# Tuning an antibody against 5-carboxymethyl-2-hydroxymuconate isomerase

The target is 5-carboxymethyl-2-hydroxymuconate isomerase from Alphaproteobacteria: MPHLSLEISDNIAARIDVQELCVRLHEVMVKSGVFPLGGIRVRAHLVSNYVIADAETENGFIDMVLRMGAGRSLADRKMAGQQIFDAATAYLAPLFQKPHFALSFEIRDIDPELSWKKNSIHARLGH

The starting antibody Fv, numbered sequentially along each chain (H: marks heavy residues, L: light ones, and target residues have no prefix): VH: EVQLVESGGGLVQPGGSLRLSCAASGFTVYDYEMHWVRQAPGKGLEWVAYIWTLLRRSSYADSVKGRFTISADTSKNTAYLQMNSLRAEDTAVYYCARDMGYLDNKGVFGLLYWGQGTLVTVSS VL: DIQMTQSPSSLSASVGDRVTITCRASQSIGNLLAWYQQKPGKAPKLLIYSASTLQSGVPSRFSGSRSGTDFTLTISSLQPEDFATYYCQQDADIFKLTFGQGTKVEIK

All structures here are predictions, and every verdict on binding is computed from them rather than measured.

1. What happens with H:Leu55 to Ala and H:Gly107 to Tyr? The predicted effect is strongly negative. In the parent, the leucine rests against the target's His26, Glu27 and Val30, while the glycine backbone hydrogen-bonds to Ser32 and Gln83. The mutant cannot be placed reliably, so lost packing and crowding are only possible explanations.

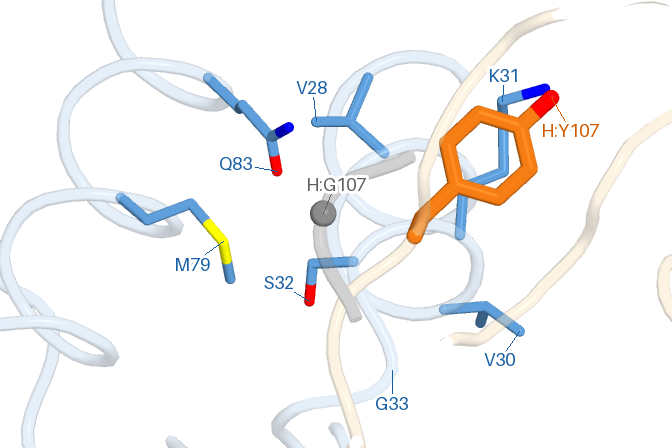
H:Gly107 to Tyr, overlaid on the parent's pose near Ser32 and Gln83, with the old side chain gray, the new one orange and target residues blue. Dashes in these pictures mark polar contacts in a single prediction; a bond that most other predictions lack is treated as absent in the text.

2. How do H:Glu33 to Ala and L:Asp93 to Phe fare? Their predicted effect is negative. The parent's salt bridges from these positions, to Lys31 and Arg24 respectively, disappear. The phenylalanine lies against Arg24, Ala90 and Tyr91, and H:Asp99 picks up Lys31, but this apparently does not replace the original charge pairs.

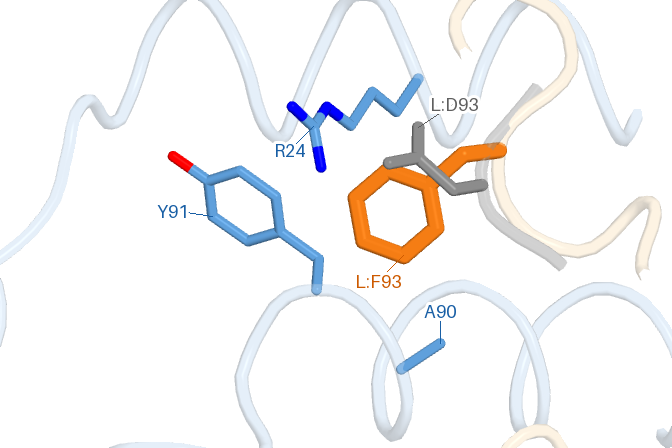
L:Asp93 to Phe beside Arg24, Ala90 and Tyr91.

3. What about H:Leu54 to Phe with L:Phe95 to Gln? The prediction turns sharply negative. The new heavy-chain ring keeps Leu37 and reaches Leu125. The glutamine, however, only grazes the target where L:Phe95 covered Val23 and Arg24, and other contacts with Glu27 and Val28 fade. A polar side chain may suit this spot poorly.

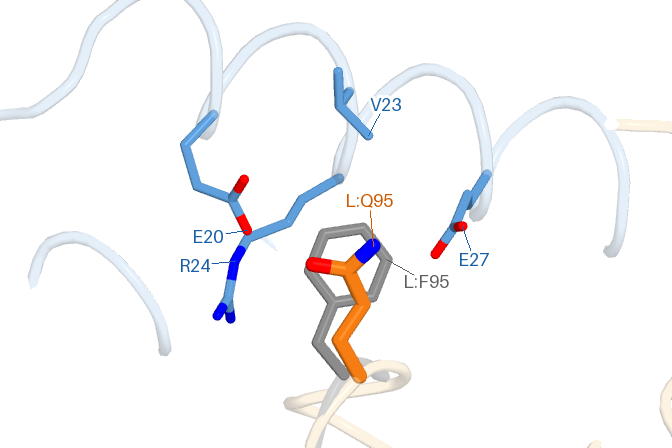
L:Phe95 to Gln near Glu20, Val23, Arg24 and Glu27.

4. Where do H:Lys106 to Leu and L:Ile29 to Tyr lead? To a negative predicted effect. The leucine trades a salt bridge with Asp76 for contact with Gly33. The tyrosine reaches Ala90, whereas the isoleucine only brushed Asp86. H:Phe109 also loses Lys31 and Gln83, so the cost may extend beyond the missing charge.

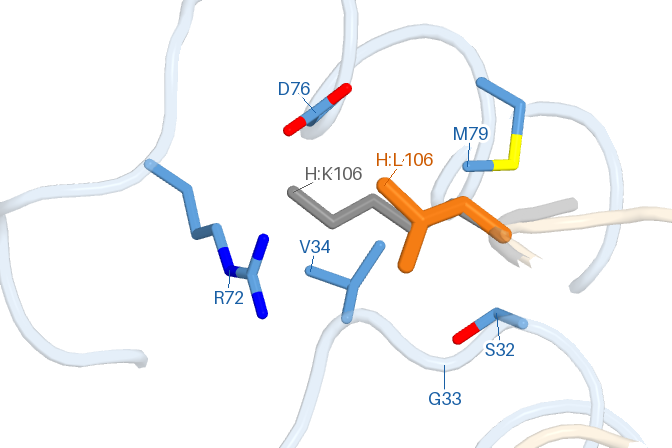
H:Lys106 to Leu near Gly33, Val34 and Asp76.

5. What comes of L:Ile94 to Val and L:Phe95 to Leu? The predicted effect is positive, and this design becomes the parent. The valine keeps Arg24, Glu27 and Val28 and adds Lys31. The leucine stays against Arg24 but gives up Val23, while H:Asp99 gains a salt bridge to Lys31. Smaller hydrophobic side chains may let this loop settle better against the target helix, though the credit belongs to the pair.

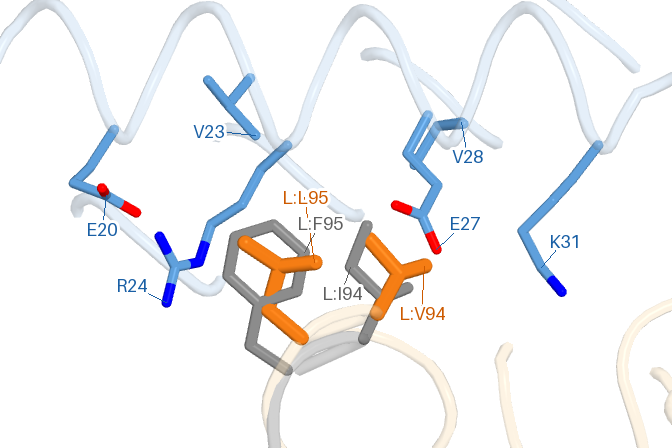
L:Ile94 to Val and L:Phe95 to Leu facing Val23, Arg24, Glu27, Val28 and Lys31.

6. How does the new parent take L:Leu32 to Gln and L:Ala92 to Tyr? A large negative effect is predicted. The tyrosine goes well beyond alanine's glancing contacts, lying against Asp86 and Ala90 and hydrogen-bonding to the Asp86 backbone. But the glutamine gives up leucine's contact with Asp86, and L:Gln27 loses Ala90 and Ala93. The ring's gains may come at its neighbours' expense.

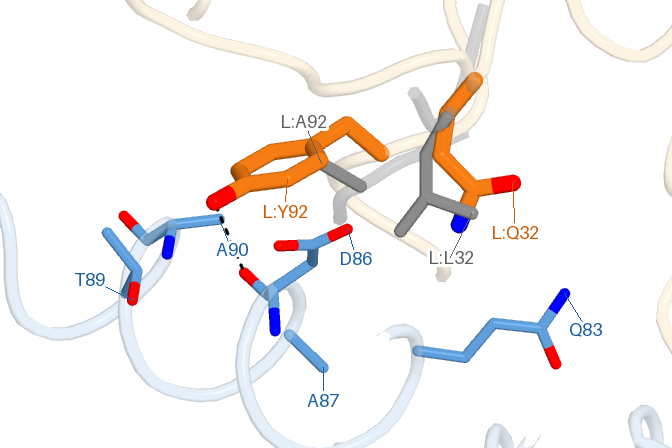
L:Ala92 to Tyr and L:Leu32 to Gln near Gln83, Asp86 and Ala90.

7. And H:Met100 to Pro with H:Asn105 to Arg? The predicted effect comes out positive, so both mutations join the parent. Neither new residue touches the target consistently, and of the old pair only the asparagine skimmed Ser32 and Gly33. Nearby, H:Lys106 gains contact with Gly33 and Val34, while H:Asp99 loses its salt bridge. Proline restricts the backbone, so a change in loop shape is plausible, but the contacts do not settle the cause.

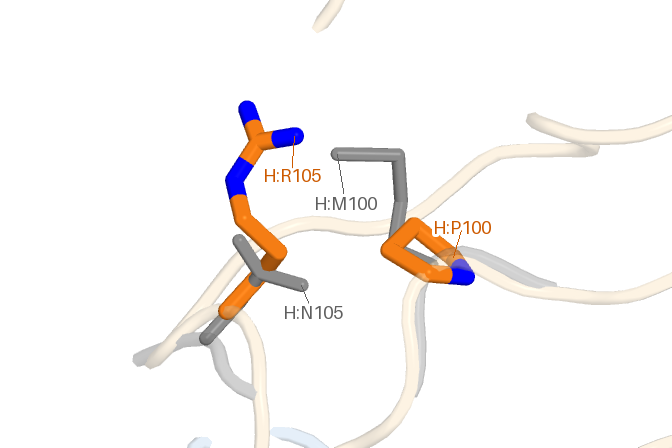
H:Asn105 to Arg and H:Met100 to Pro, with no target residue close enough to draw.

8. What follows from H:Tyr50 to Ser and H:Gly107 to Arg? The effect on predicted binding is large and negative. Serine loses the tyrosine's packing and hydrogen bond with Glu27. Arginine pairs with Asp76 and meets Met79, but the glycine's backbone bonds to Ser32 and Gln83 are gone. The new salt bridge seems insufficient to offset losses at both sites.

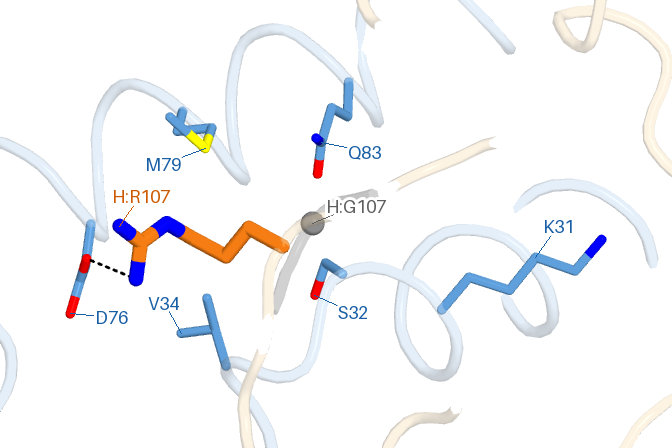
H:Gly107 to Arg near Ser32, Asp76, Met79 and Gln83.

9. What do H:Leu54 to Tyr and H:Gly107 to Phe do? Together they have a negative predicted effect. The tyrosine keeps Leu37 and adds Leu125. The phenylalanine preserves the backbone bonds and nestles among Val34, Asp76, Met79 and Ala80, but H:Lys106 loses Gly33 and Met79. Bulk at H:107 may disturb the surrounding loop, which would also fit the tyrosine and arginine designs.

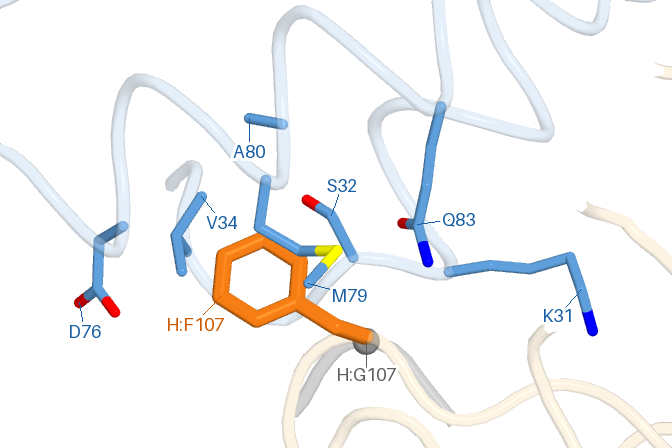
H:Gly107 to Phe among Ser32, Val34, Asp76, Met79, Ala80 and Gln83.

10. How about H:Leu55 to Ile and H:Arg57 to Ala? Here the predicted effect is negative. Isoleucine retains His26 and Val30 and adds Glu27. The likelier cost is the arginine, since alanine cannot reproduce its salt bridge with Glu27, hydrogen bond to His26 or contact with Val23.

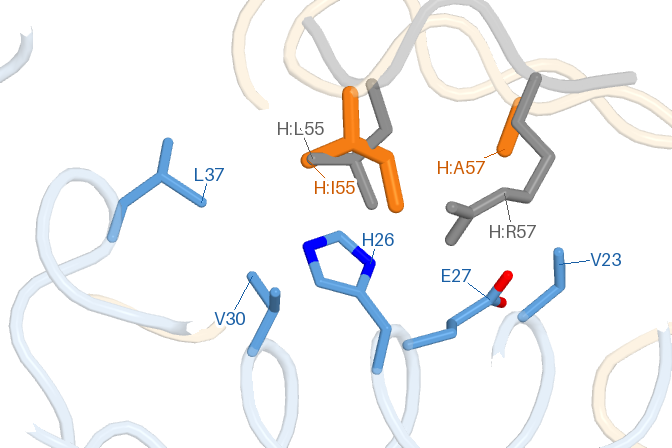
H:Leu55 to Ile and H:Arg57 to Ala beside Val23, His26, Glu27 and Val30.

11. What changes with L:Ala92 to Ser and L:Leu95 to Ile? The prediction moves in the negative direction. Serine, like alanine, sits at the fringe of the interface, and isoleucine still meets Arg24. Next door, L:Val94 loses Val28 and Lys31. Isoleucine branches closer to the backbone than leucine and may shift the loop, suggesting that shape matters alongside hydrophobicity.

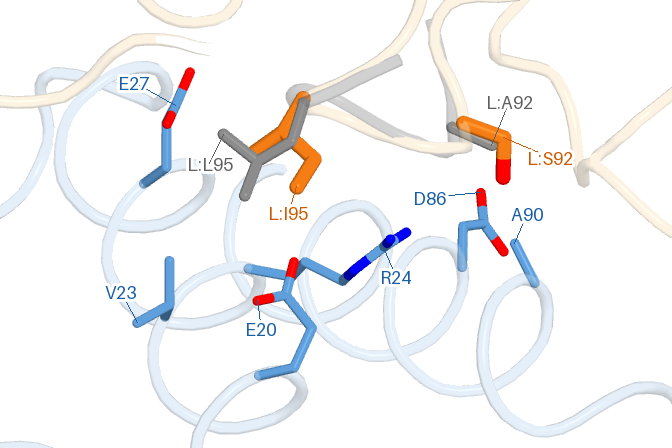
L:Leu95 to Ile and L:Ala92 to Ser near Arg24, Asp86 and Ala90.

12. What is the result of H:Tyr30 to Arg and H:Asp99 to Glu? A negative predicted effect. H:30 stays clear of the target, and either acid at H:99 only brushes Lys31, so direct contacts explain little. H:Lys106 loses Gly33, Val34 and Met79, hinting at an indirect change in its loop.

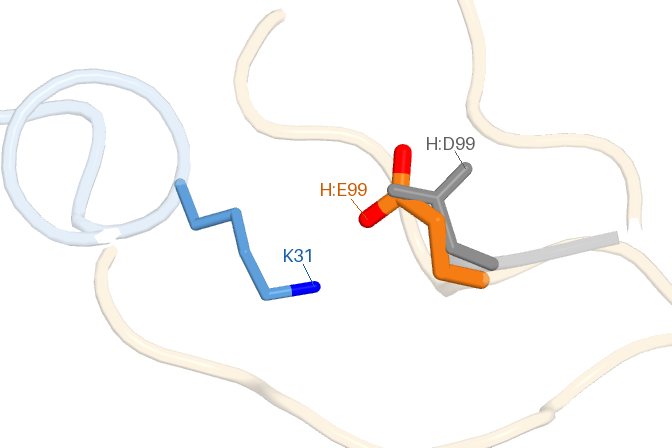
H:Asp99 to Glu near Lys31.

13. How do H:Leu55 to His and L:Ser28 to Asn compare with the parent? Their predicted effect is strongly negative. The histidine keeps Val30 but swaps His26 for Leu37, while the asparagine firms up a faint contact with Thr89. A flat, polar ring may fit the surface around Val30 less well than leucine.

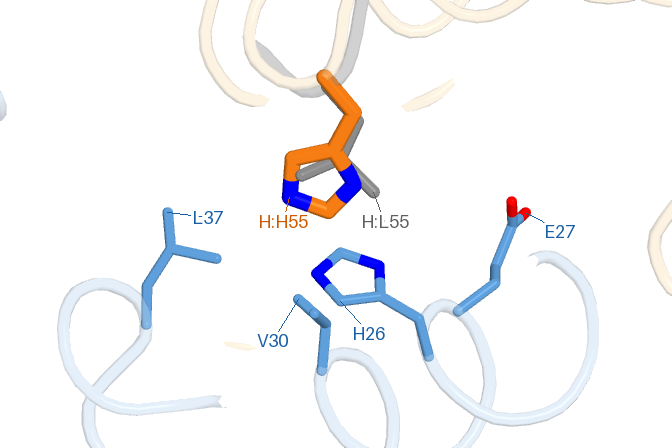
H:Leu55 to His near His26, Glu27, Val30 and Leu37.

14. What about L:Gly30 to Ile and L:Val94 to Met? The prediction shows a large negative effect. Isoleucine lies against Asp86 and Thr89, where glycine made scant contact, and methionine exchanges Lys31 for Arg24. Across the interface, H:Tyr50 loses its packing with Glu27, and H:Lys106 loses Val34 and Met79. The added bulk may nudge the whole antibody out of position.

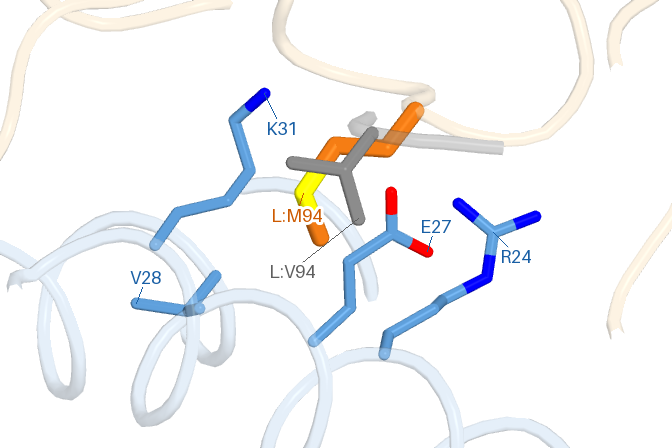
L:Val94 to Met facing Arg24, Glu27, Val28 and Lys31.

15. What happens with H:Tyr30 to Phe and L:Ala92 to Ile? The predicted effect is about neutral, and the parent stays. H:30 remains away from the target. Isoleucine makes firmer contact than alanine around Asp86, Ala87 and Ala90, but L:Asn31 and L:Leu32 both let go of Asp86, so gains and losses may cancel.

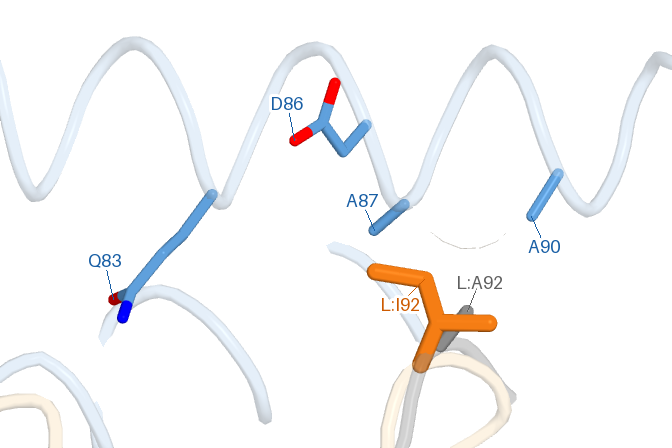
L:Ala92 to Ile beside Asp86, Ala87 and Ala90.

The best design overall is design 7, carrying L:Val94, L:Leu95, H:Pro100 and H:Arg105, and its predicted binding is far better than that of the starting antibody: VH: EVQLVESGGGLVQPGGSLRLSCAASGFTVYDYEMHWVRQAPGKGLEWVAYIWTLLRRSSYADSVKGRFTISADTSKNTAYLQMNSLRAEDTAVYYCARDPGYLDRKGVFGLLYWGQGTLVTVSS VL: DIQMTQSPSSLSASVGDRVTITCRASQSIGNLLAWYQQKPGKAPKLLIYSASTLQSGVPSRFSGSRSGTDFTLTISSLQPEDFATYYCQQDADVLKLTFGQGTKVEIK

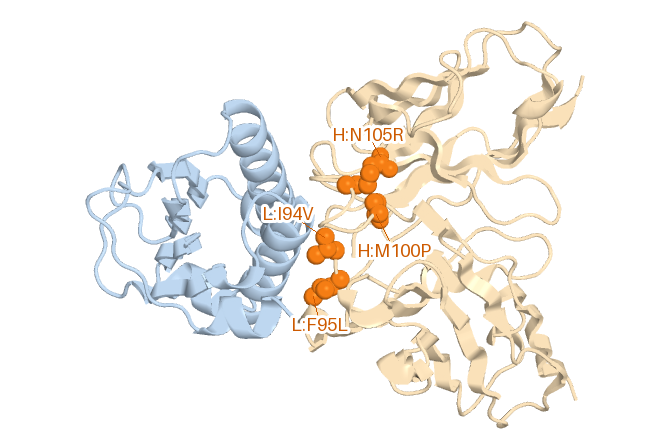
The final complex, with the target pale blue, the binder pale orange and side chains that differ from the start as orange spheres.

So what does this target want? Because the mutations came in pairs, preferences at single positions are inferences. Along the helix spanning Val23 to Lys31, the predictions favor complementary charges: H:Arg57 for Glu27, H:Glu33 for Lys31 and L:Asp93 for Arg24. They also favor the hydrogen-bonding ring of H:Tyr50, leucines at H:54 and H:55, and the compact hydrophobic pair L:Val94 and L:Leu95. H:Trp52, H:Tyr102 and H:Phe109 supply aromatic packing around Lys31, but were never varied.

Toward Asp76 and Gln83, the predictions favor a positive charge at H:106 and glycine at H:107, whose backbone bonds to Ser32 and Gln83. H:Pro100 and H:Arg105 may support that loop indirectly. Near Asp86 and Ala90, they favor keeping the contacts of L:Gln27, L:Asn31 and L:Leu32.

The changes to avoid, on these predictions, are removing the salt bridges to Arg24, Glu27 or Asp76, putting polar residues at H:55, L:32 or L:95, and adding bulk at H:107, L:30 or L:94. A side chain that touches more of the target often leaves its neighbours touching less.